User: The target is the putative monooxygenase YcnE from Bacillus.

Target sequence: MIVLQAYIKVKPEKREEFLSEAQSLVQHSRAEEGNAQYDLFEKVGEENTFVMLEKWKDEAAMKFHNETAHFQGFVAKGKELLSAPLDVVRTELSE

Starting antibody Fv, numbered sequentially along each chain: VH: QVQLQESGPGLVKPSQTLSLTCSFSGFPFTNAIIRLGWIRQPSGKGLEWLAYIDPSGITYYNPSLKSRLTISKDTSKNQVSLKITSVTAADTAVYFCARSILYYIDYWGQGTLVTVSS VL: DIQMTQSTSSLSASVGDRVTITCRASQRIHNLLAWYQQKPGKAVKLLIYYAKYLDSGVPSRFSGSGSGTDYTLTISSLQQEDFATYFCQQSRHDIVTFGQGTKLEIK

Backbone model:
């Protein structure tokens, strides 16, 4: 099991567009066979700071996700929507 | 202001080990979507990817060269290094340090020439 | 192992021309394709990623298209500074391969 915590900082003026794009990303990512969790959370007390909590069954599932049009399209939009690059923390869980 | 600076020997004799170092700055090498690595270009020829390493130490190698390649990192010095064993004239090239973000090289070093000659 | 072929090694065109550079993969790469510009004495520059997205600061006269195995880079109105060598790159399955390059010569 691979756990990803993707930290996301959104430009205040782009908040609504970001939430719309993120909802689409979440919907498509949850439909992937290898996805166990794909949830967006906002940091309490720090508006426009988010984390995407992701769980992937294995390395192949995570790589498949990273190659999808819905993920790559979201990354491309991030150049306009985010105030900083995505910062991703990876954790491997043993069986 | 991402910066990648290659350092290499300039000249290496056949059968020796070629060692390269990339000093990087302007970003933390802790982000799991970033890889650092090496691309080479023989004079007047195309680009050949050699290797990547990620922040957790996972390595990726060109399958045709894997037996001769070792990529490593020194996080305390902000350095990534490549070794190529048993060099021949075919290893003469400009060697680039590269930063990949999610499959695409968004920053390249200026390159360093390594000549393999007797 | 995925091979990338740029069938044209050299191309001549005039300032103001529309130029198209092609790249073919030996198998499907799911748009995991980038285009790079290399000029003598300068760092290599990313132009296009995921086959069609323009990198920041790249002039809008550059565009990418294609899918499956066939991809193109287009310069809609060639400028003097566009004299360079252009490479495509794929990264499917964490293995990176480049096309052989297309040298664009002005005139």
């Amino acid at each position: 099991m691979i756990v990803l915590q993707a930290y996301i900082k959104v430009k205040p003026e782009k908040r609504e567009e970001f939430l719309s794009e993120a909802q689409s990303l979440v919907q498509h990512s949850r439909a992937e066979e290898g996805n166990a969790q794909y949830d967006l959370f906002e940091k309490v007390g720090e508006e426009n700071t988010f984390v995407m909590l992701e769980k992937w069954k294995d390395e192949a599932a995570m790589k498949f996700h990273n190659e999808t049009a819905h993920f790559q399209g979201f990354v491309a939009k991030g150049k306009e929507l985010l105030s900083a690059p995505l910062d991703v923390v990876r954790t491997e869980l043993s069986e | 202001q991402v910066q990648l600076q290659e350092s290499g020997p300039g000249l290496v004799k056949p059968s020796q080990t070629l060692s390269l170092t990339c000093s990087f700055s302007g970003f933390p090498f802790t982000n799991a979507i970033i890889r650092l690595g090496w691309i080479r270009q023989p004079s007047g020829k195309g680009l050949e990817w050699l290797a990547y390493i990620d922040p957790s130490g996972i390595t990726y190698y060109n399958p045709s060269l894997k037996s001769r390649l070792t990529i490593s990192k020194d996080t305390s010095k902000n350095q990534v290094s490549l070794k190529i064993t048993s060099v021949t004239a075919a290893d003469t090239a400009v060697y680039f340090c590269a930063r990949s973000i999610l499959y695409y090289i968004d920053y390249w070093g200026q390159g360093t020439l390594v000549t393999v000659s007797s | 192992d995925i091979q990338m072929t740029q069938s044209t090694s050299s191309l001549s065109a005039s300032v103001g021309d529309r130029v198209t550079i092609t790249c073919r993969a030996s198998q499907r790469i799911h748009n995991l394709l980038a285009w790079y510009q290399q000029k003598p004495g300068k760092a290599v520059k990313l132009l296009i990623y995921y086959a069609k997205y323009l990198d920041s600061g790249v002039p809008s006269r550059f565009s990418g298209s294609g899918s499956g195995t066939d991809y193109t880079l287009t310069i809609s109105s060639l400028q003097q500074e566009d004299f360079a060598t252009y490479f495509c790159q794929q990264s499917r399955h964490d293995i990176v391969t480049f096309g052989q390059g297309t040298k664009l010569e002005i005139k």

Model: All structures and effects on binding here are a model's predictions, not measured results.

User: The first design changes H:alanine 32 to leucine, with H: and L: marking the binder's heavy and light chains. Which way does binding move?

Model: Downward: predicted binding deteriorates sharply. H:Ala32 packs against target Val88, and their backbones share a hydrogen bond. Leucine keeps both contacts and also reaches target Arg90, so the contacts do not explain the loss.

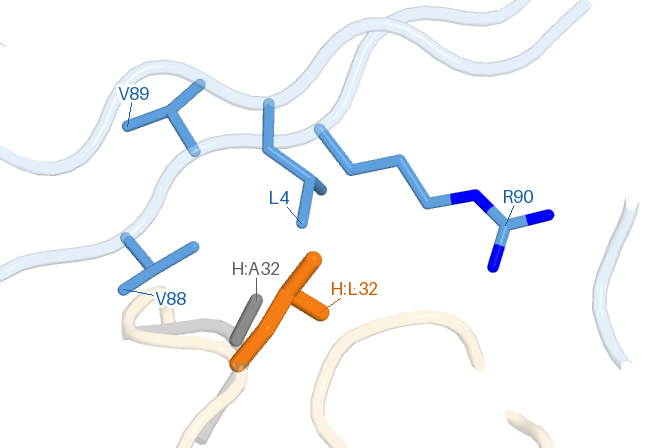
H:alanine 32 to leucine near target Val88 and Arg90, with the old side chain gray, the new one orange and target residues blue. Throughout, dashed lines are the polar contacts of just the one model drawn; a bond that most other predictions lack is treated as absent in the text.

User: Is H:alanine 32 to phenylalanine, with L:serine 56 to arginine and L:histidine 93 to asparagine, a gain or a loss?

Model: Seemingly neither; the prediction is a wash, and the starting design remains the parent. H:Phe32 makes the same contacts as leucine, while both light-chain positions only graze the target before and after. Size alone therefore seems unlikely to explain the leucine result.

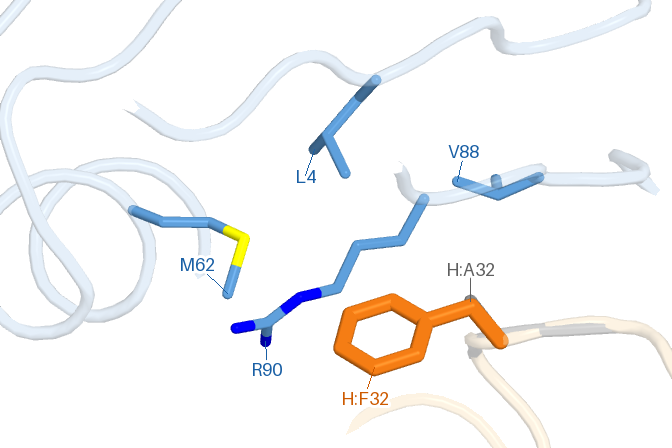
H:alanine 32 to phenylalanine near target Met62, Val88 and Arg90.

User: Does H:leucine 102 to tyrosine, with L:leucine 32 to lysine, leave binding intact?

Model: No, it severely impairs predicted binding. In CDR-H3, tyrosine retains leucine's contacts with target Phe71 and Val75. In CDR-L1, lysine stays against target Glu67 and adds Gln72. Burying a hydroxyl or a charge may be costly, but neither edit is isolated.

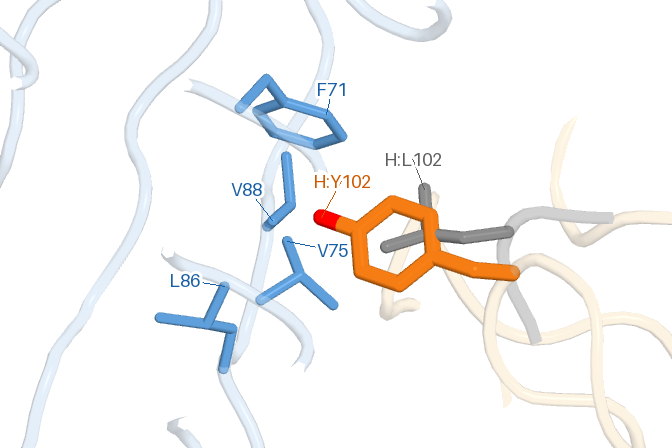
H:leucine 102 to tyrosine near target Phe71, Val75 and Leu86.

User: Does H:tyrosine 103 to serine give the target a stronger partner than the parent?

Model: Yes, a stronger predicted partner, which becomes the parent. The CDR-H3 tyrosine rests against target Asn66, whereas serine only brushes Gln72. Since losing a contact helps, the ring may cost more to accommodate beside this helix than it contributes.

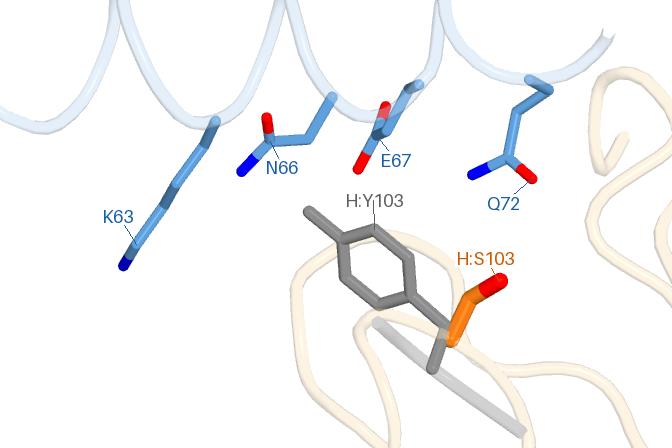
H:tyrosine 103 to serine near target Asn66 and Gln72.

User: Is the design with H:asparagine 31 to lysine and L:tyrosine 49 to valine a better binder than this parent?

Model: No, it is predicted to be far poorer. H:Asn31 hydrogen-bonds to the backbone of target Leu86 and Val88 and lies against Asp87. The framework residue L:Tyr49 covers target Ala76 and Lys79. The variant cannot be placed reliably, so its contacts are unknown, and either edit could be responsible.

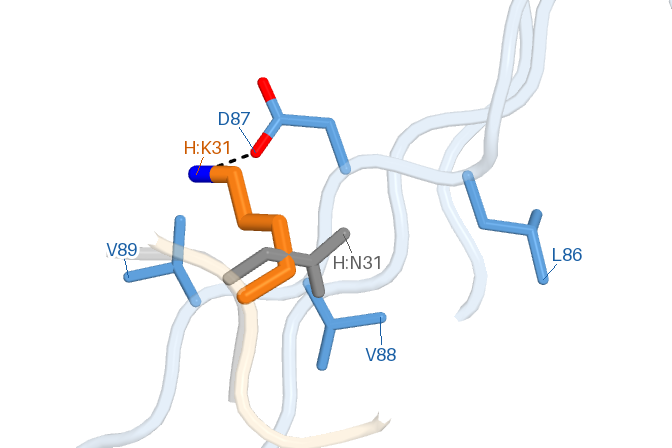
H:asparagine 31 to lysine near target Leu86, Asp87 and Val88.

User: Does L:isoleucine 95 to threonine improve binding?

Model: No, computed binding stays about the same, and the edit is not kept. Neither residue at this CDR-L3 position touches the target consistently. Neighboring L:Asp94 loses its packing against target Lys63, at no evident cost.

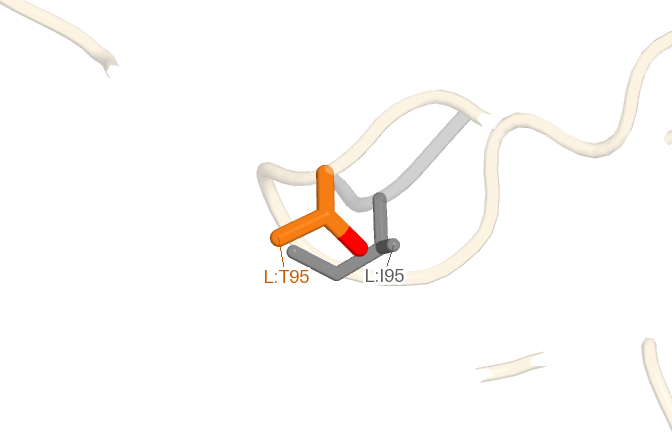
L:isoleucine 95 to threonine, with no target residue close enough to draw.

User: For L:tyrosine 50 to arginine, what is the direction of any change?

Model: Steeply downward in the prediction. This CDR-L2 tyrosine lies against target Ala69 and Gln72 and hydrogen-bonds to the Ala69 backbone. Arginine leaves Ala69 and bonds to the Gln72 backbone instead. L:Tyr49 gains a hydrogen bond, but L:Tyr53 and L:Asp94 lose packing. A flat ring may suit this surface better than a flexible, charged chain.

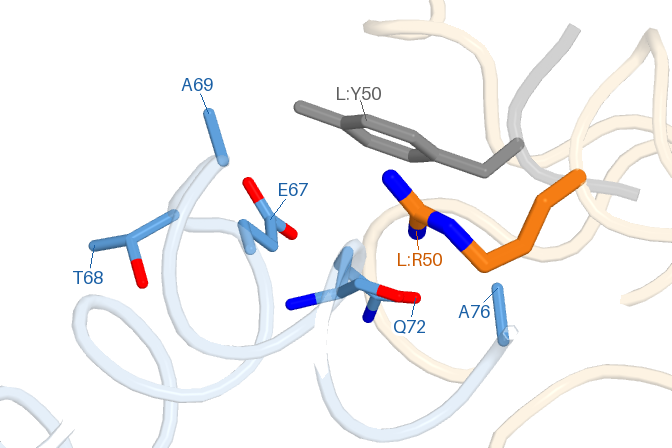
L:tyrosine 50 to arginine near target Ala69 and Gln72.

User: Does binding gain or lose from H:asparagine 31 to arginine, L:tyrosine 49 to tryptophan and L:histidine 93 to asparagine?

Model: It is predicted to lose heavily, and no dependable binding arrangement emerges. L:His93 only skims target Glu67, and its edit also appears in an earlier neutral design. Suspicion thus falls on replacing H:Asn31, with its backbone bonds, or L:Tyr49, with its helix packing.

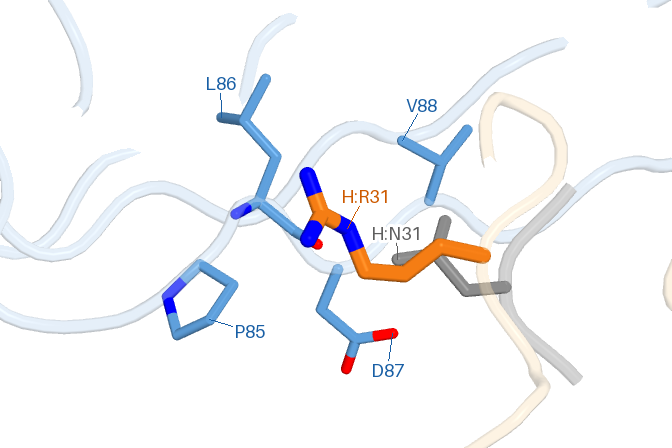
H:asparagine 31 to arginine near target Leu86, Asp87 and Val88.

User: Is binding intact after H:threonine 30 to leucine, H:alanine 32 to valine and L:tyrosine 50 to serine?

Model: No, modelled binding is badly impaired, and the new contacts are uncertain. In the parent, H:Thr30 grazes target Val88 and H:Ala32 sits against it. Valine adds branching beside a backbone hydrogen bond, while serine removes the ring covering target Ala69 and Gln72. Either could hurt, but the three edits cannot be separated.

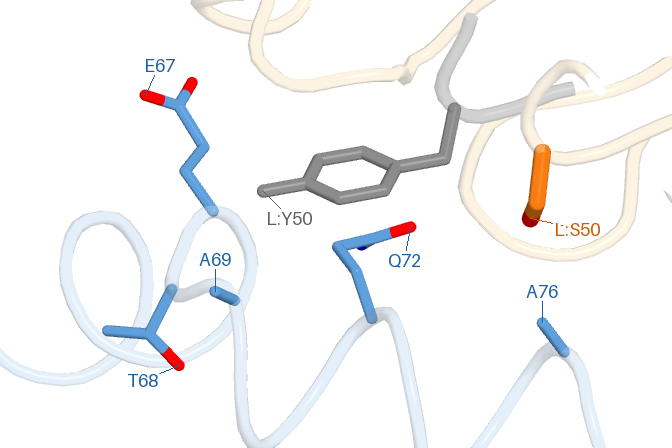
L:tyrosine 50 to serine near target Ala69 and Gln72.

User: Do H:tyrosine 60 to arginine and L:tyrosine 53 to leucine make a stronger partner?

Model: No, a weaker one is predicted. H:Tyr60 hardly reaches target Glu59, whereas arginine forms a salt bridge with Glu67, and other heavy-chain residues gain packing. However, L:Leu53 trades tyrosine's packing against target Gly73 and Ala76 for glancing contacts, and L:Leu32 and L:Tyr50 lose packing too. The light-chain losses seem to outweigh the gains.

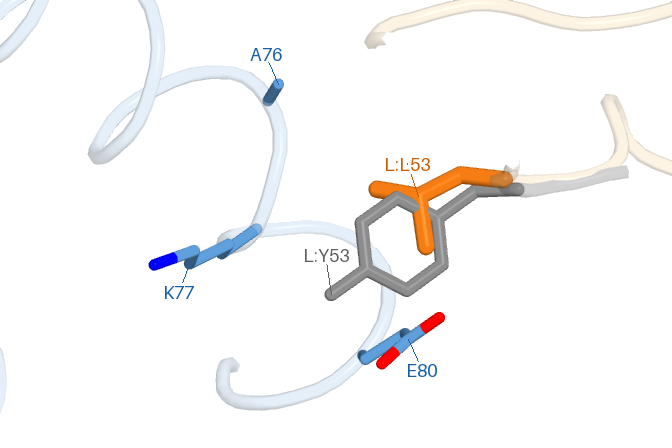
L:tyrosine 53 to leucine near target Ala76, Lys77 and Glu80, with the old binder laid onto the new pose.

User: Is the version with H:asparagine 31 to histidine and H:serine 56 to tryptophan better than the parent?

Model: No, it is expected to bind far more poorly, and its position on the target is unresolved. Histidine may not reproduce asparagine's backbone bonds. Tryptophan also adds bulk in CDR-H2, where serine just brushes target Arg90.

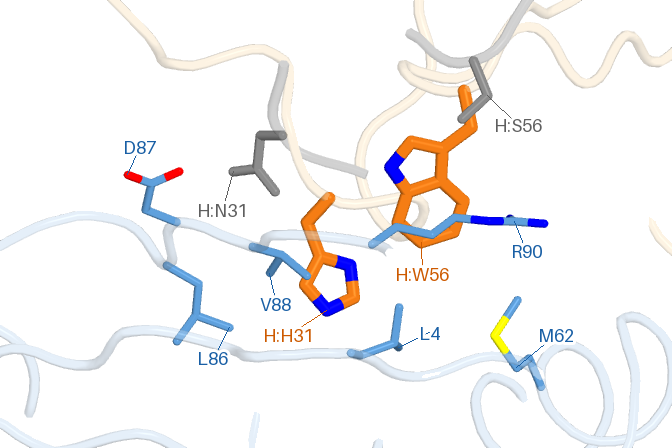
H:asparagine 31 to histidine and H:serine 56 to tryptophan near target Leu86, Val88 and Arg90.

User: Does H:asparagine 31 to histidine, paired with L:histidine 93 to tyrosine, raise binding?

Model: No, predicted binding is much worse, again without a trustworthy placement. L:His93 has little contact with target Glu67 to lose, so disrupting the bonds from H:Asn31 is the likelier cause, though the tyrosine could contribute.

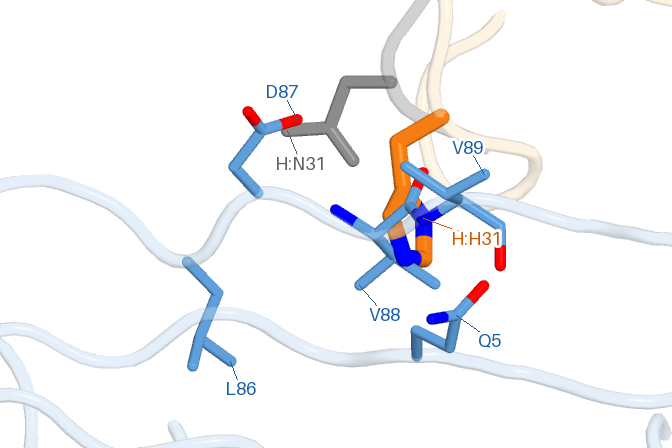
H:asparagine 31 to histidine near target Leu86 and Val88, with the variant laid onto the earlier design's pose.

User: Which way does binding go with H:asparagine 31 to lysine, H:tyrosine 60 to valine and L:tyrosine 53 to tryptophan?

Model: Far downward, by the prediction, with no reliable new contacts to inspect. H:Tyr60 is peripheral, while L:Tyr53 rests on target Gly73 and Ala76. Every design replacing H:Asn31 fares this way, suggesting that its short amide matters, although other edits always accompany the change.

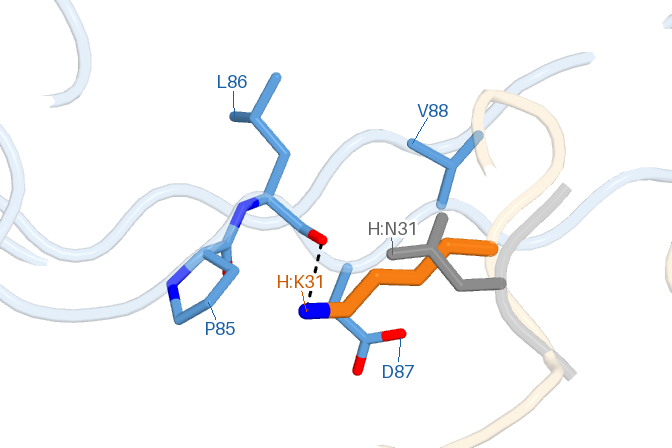
H:asparagine 31 to lysine near target Pro85, Leu86, Asp87 and Val88.

User: Are H:proline 28 to serine, H:threonine 59 to lysine and L:leucine 32 to isoleucine together a gain or a loss?

Model: A predicted gain, and all three enter the parent. Neither heavy-chain position has a lasting target contact before or after. L:Ile32 keeps target Glu67 and adds Gln72. Elsewhere, H:Ile33 gains target Leu86, L:Tyr49 bonds to the Ala76 backbone, and L:Tyr50 moves its packing from Ala69 to Gly73, which L:Tyr53 releases. Isoleucine may fit better, but indirect effects of the other edits are also possible.

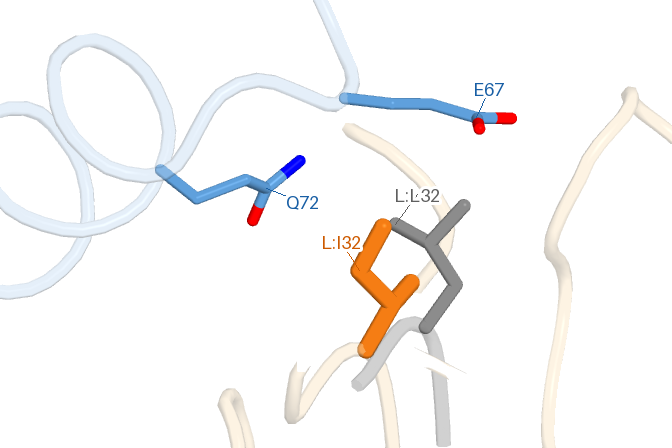
L:leucine 32 to isoleucine near target Glu67 and Gln72.

User: Does L:arginine 92 to aspartate leave binding intact?

Model: No, it impairs computed binding. This CDR-L3 arginine forms a salt bridge with target Glu67, and aspartate puts a negative charge there instead. L:Asp94 also ends up near Glu67 and loses its bridge to target Lys63. Lost charge pairing and new repulsion plausibly outweigh added packing by H:Ile58 and H:Tyr60.

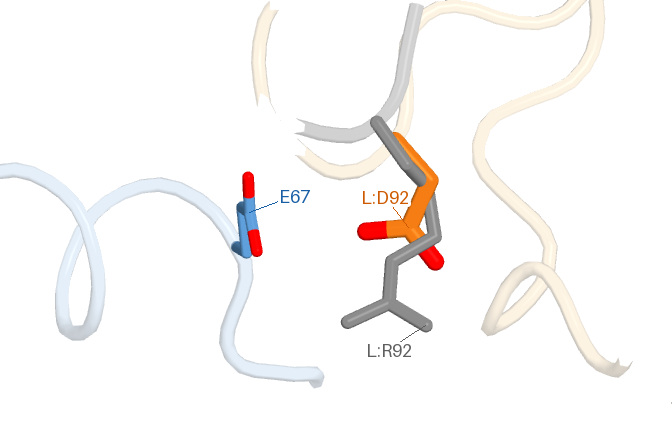
L:arginine 92 to aspartate near target Glu67.

User: Does the target get a stronger partner from H:leucine 102 to phenylalanine and H:serine 103 to aspartate?

Model: Yes, a stronger one is predicted, and both edits are carried forward. H:Phe102 keeps target Phe71 and Val75 and extends to Leu86. H:Asp103 just reaches target Asn66, whereas serine has no stable contact in the parent. The binder shifts, bringing L:His30 against target Glu67 and into a backbone hydrogen bond with Gln72, and L:Tyr50 onto Val75. The recently gained contacts of H:Ile33, L:Ile32 and L:Tyr49 disappear. A nonpolar ring may fill the hydrophobic patch better, but neither edit can take sole credit.

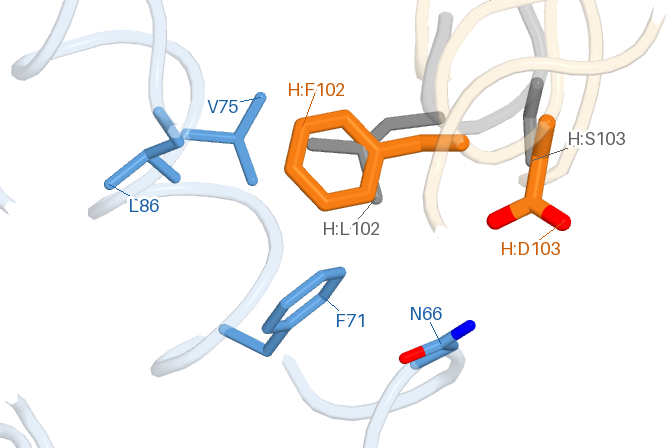
H:leucine 102 to phenylalanine and H:serine 103 to aspartate near target Asn66, Phe71, Val75 and Leu86.

User: Is the design with H:threonine 30 to phenylalanine and H:aspartate 103 to proline a better binder?

Model: No, it is modelled as far poorer. H:Phe30, like threonine, only grazes target Val88. The binder shifts, with H:Pro103 settling against target Val75 and Ala76, while H:Phe102 loses Phe71 and Leu86. Proline may reshape CDR-H3 and pull that ring from its patch, despite new contacts from H:Ile101 and H:Tyr104.

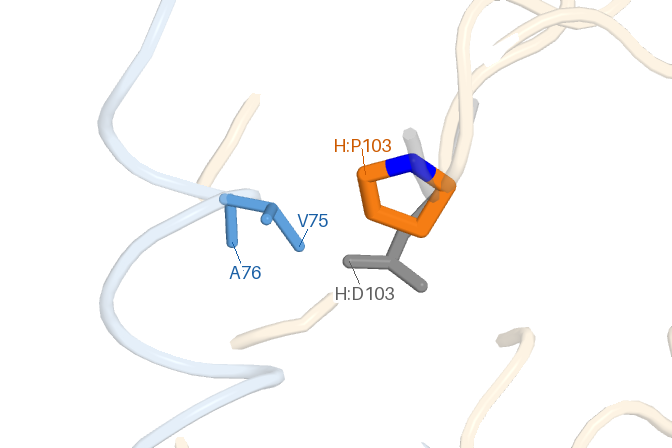
H:aspartate 103 to proline near target Val75 and Ala76, with the old binder laid onto the new pose.

User: Does L:asparagine 31 to threonine make it bind better?

Model: No, expected binding stays about the same, so the parent stands. Threonine turns a faint contact with target Gln72 into a hydrogen bond, and L:Tyr53 gains packing there. L:His30 loses its own bond to Gln72, so the changes may cancel.

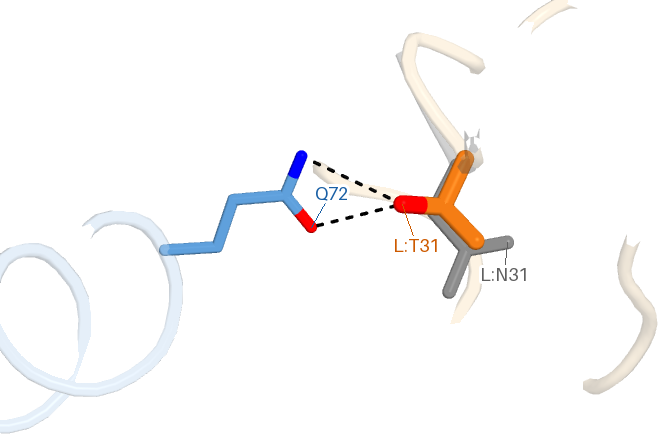
L:asparagine 31 to threonine near target Gln72.

User: Which design is best overall?

Model: The current parent, which is predicted to bind far better than the start and has a confidently modelled interface. It carries H:Ser28, H:Lys59, H:Phe102, H:Asp103 and L:Ile32.

Its sequence: VH: QVQLQESGPGLVKPSQTLSLTCSFSGFSFTNAIIRLGWIRQPSGKGLEWLAYIDPSGIKYYNPSLKSRLTISKDTSKNQVSLKITSVTAADTAVYFCARSIFDYIDYWGQGTLVTVSS VL: DIQMTQSTSSLSASVGDRVTITCRASQRIHNILAWYQQKPGKAVKLLIYYAKYLDSGVPSRFSGSGSGTDYTLTISSLQQEDFATYFCQQSRHDIVTFGQGTKLEIK

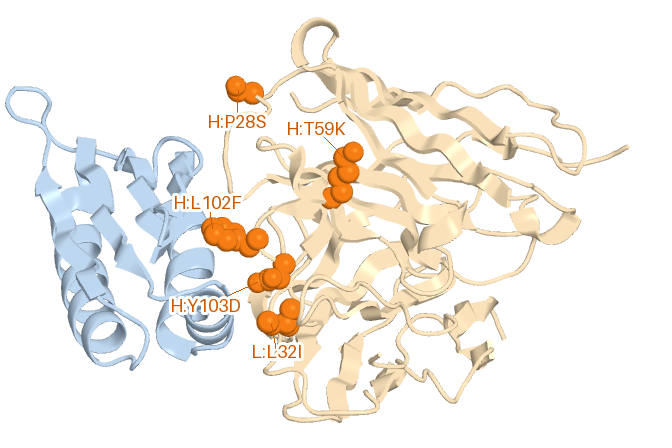
The whole final complex, target pale blue and binder pale orange, with side chains that differ from the start as orange spheres.

User: What does this target want from a binder?

Model: Along target Leu86 to Val88, the predictions favor hydrogen bonds to the backbone from H:Asn31 and H:Ala32, supported by nonpolar H:Ile33. For the hydrophobic patch of target Phe71, Val75 and Leu86, they favor H:Phe102 next to a small polar residue such as H:Asp103.

On the target's helical surface from Gln72 to Lys79, they favor the aromatic rings of L:Tyr49, L:Tyr50 and L:Tyr53, with L:His30 and L:Ile32 against nearby Glu67. Opposite charges complete the interface: L:Arg92 with target Glu67, L:Asp94 with Lys63, and L:Asp55 with Lys79.

Single edits argue against leucine at H:32, a return to tyrosine at H:103, arginine at L:50 and aspartate at L:92. Combined edits warn, less directly, against replacing H:Asn31 or those light-chain tyrosines, and against tyrosine at H:102 or proline at H:103. An added contact alone does not ensure better predicted binding, especially when it displaces existing ones.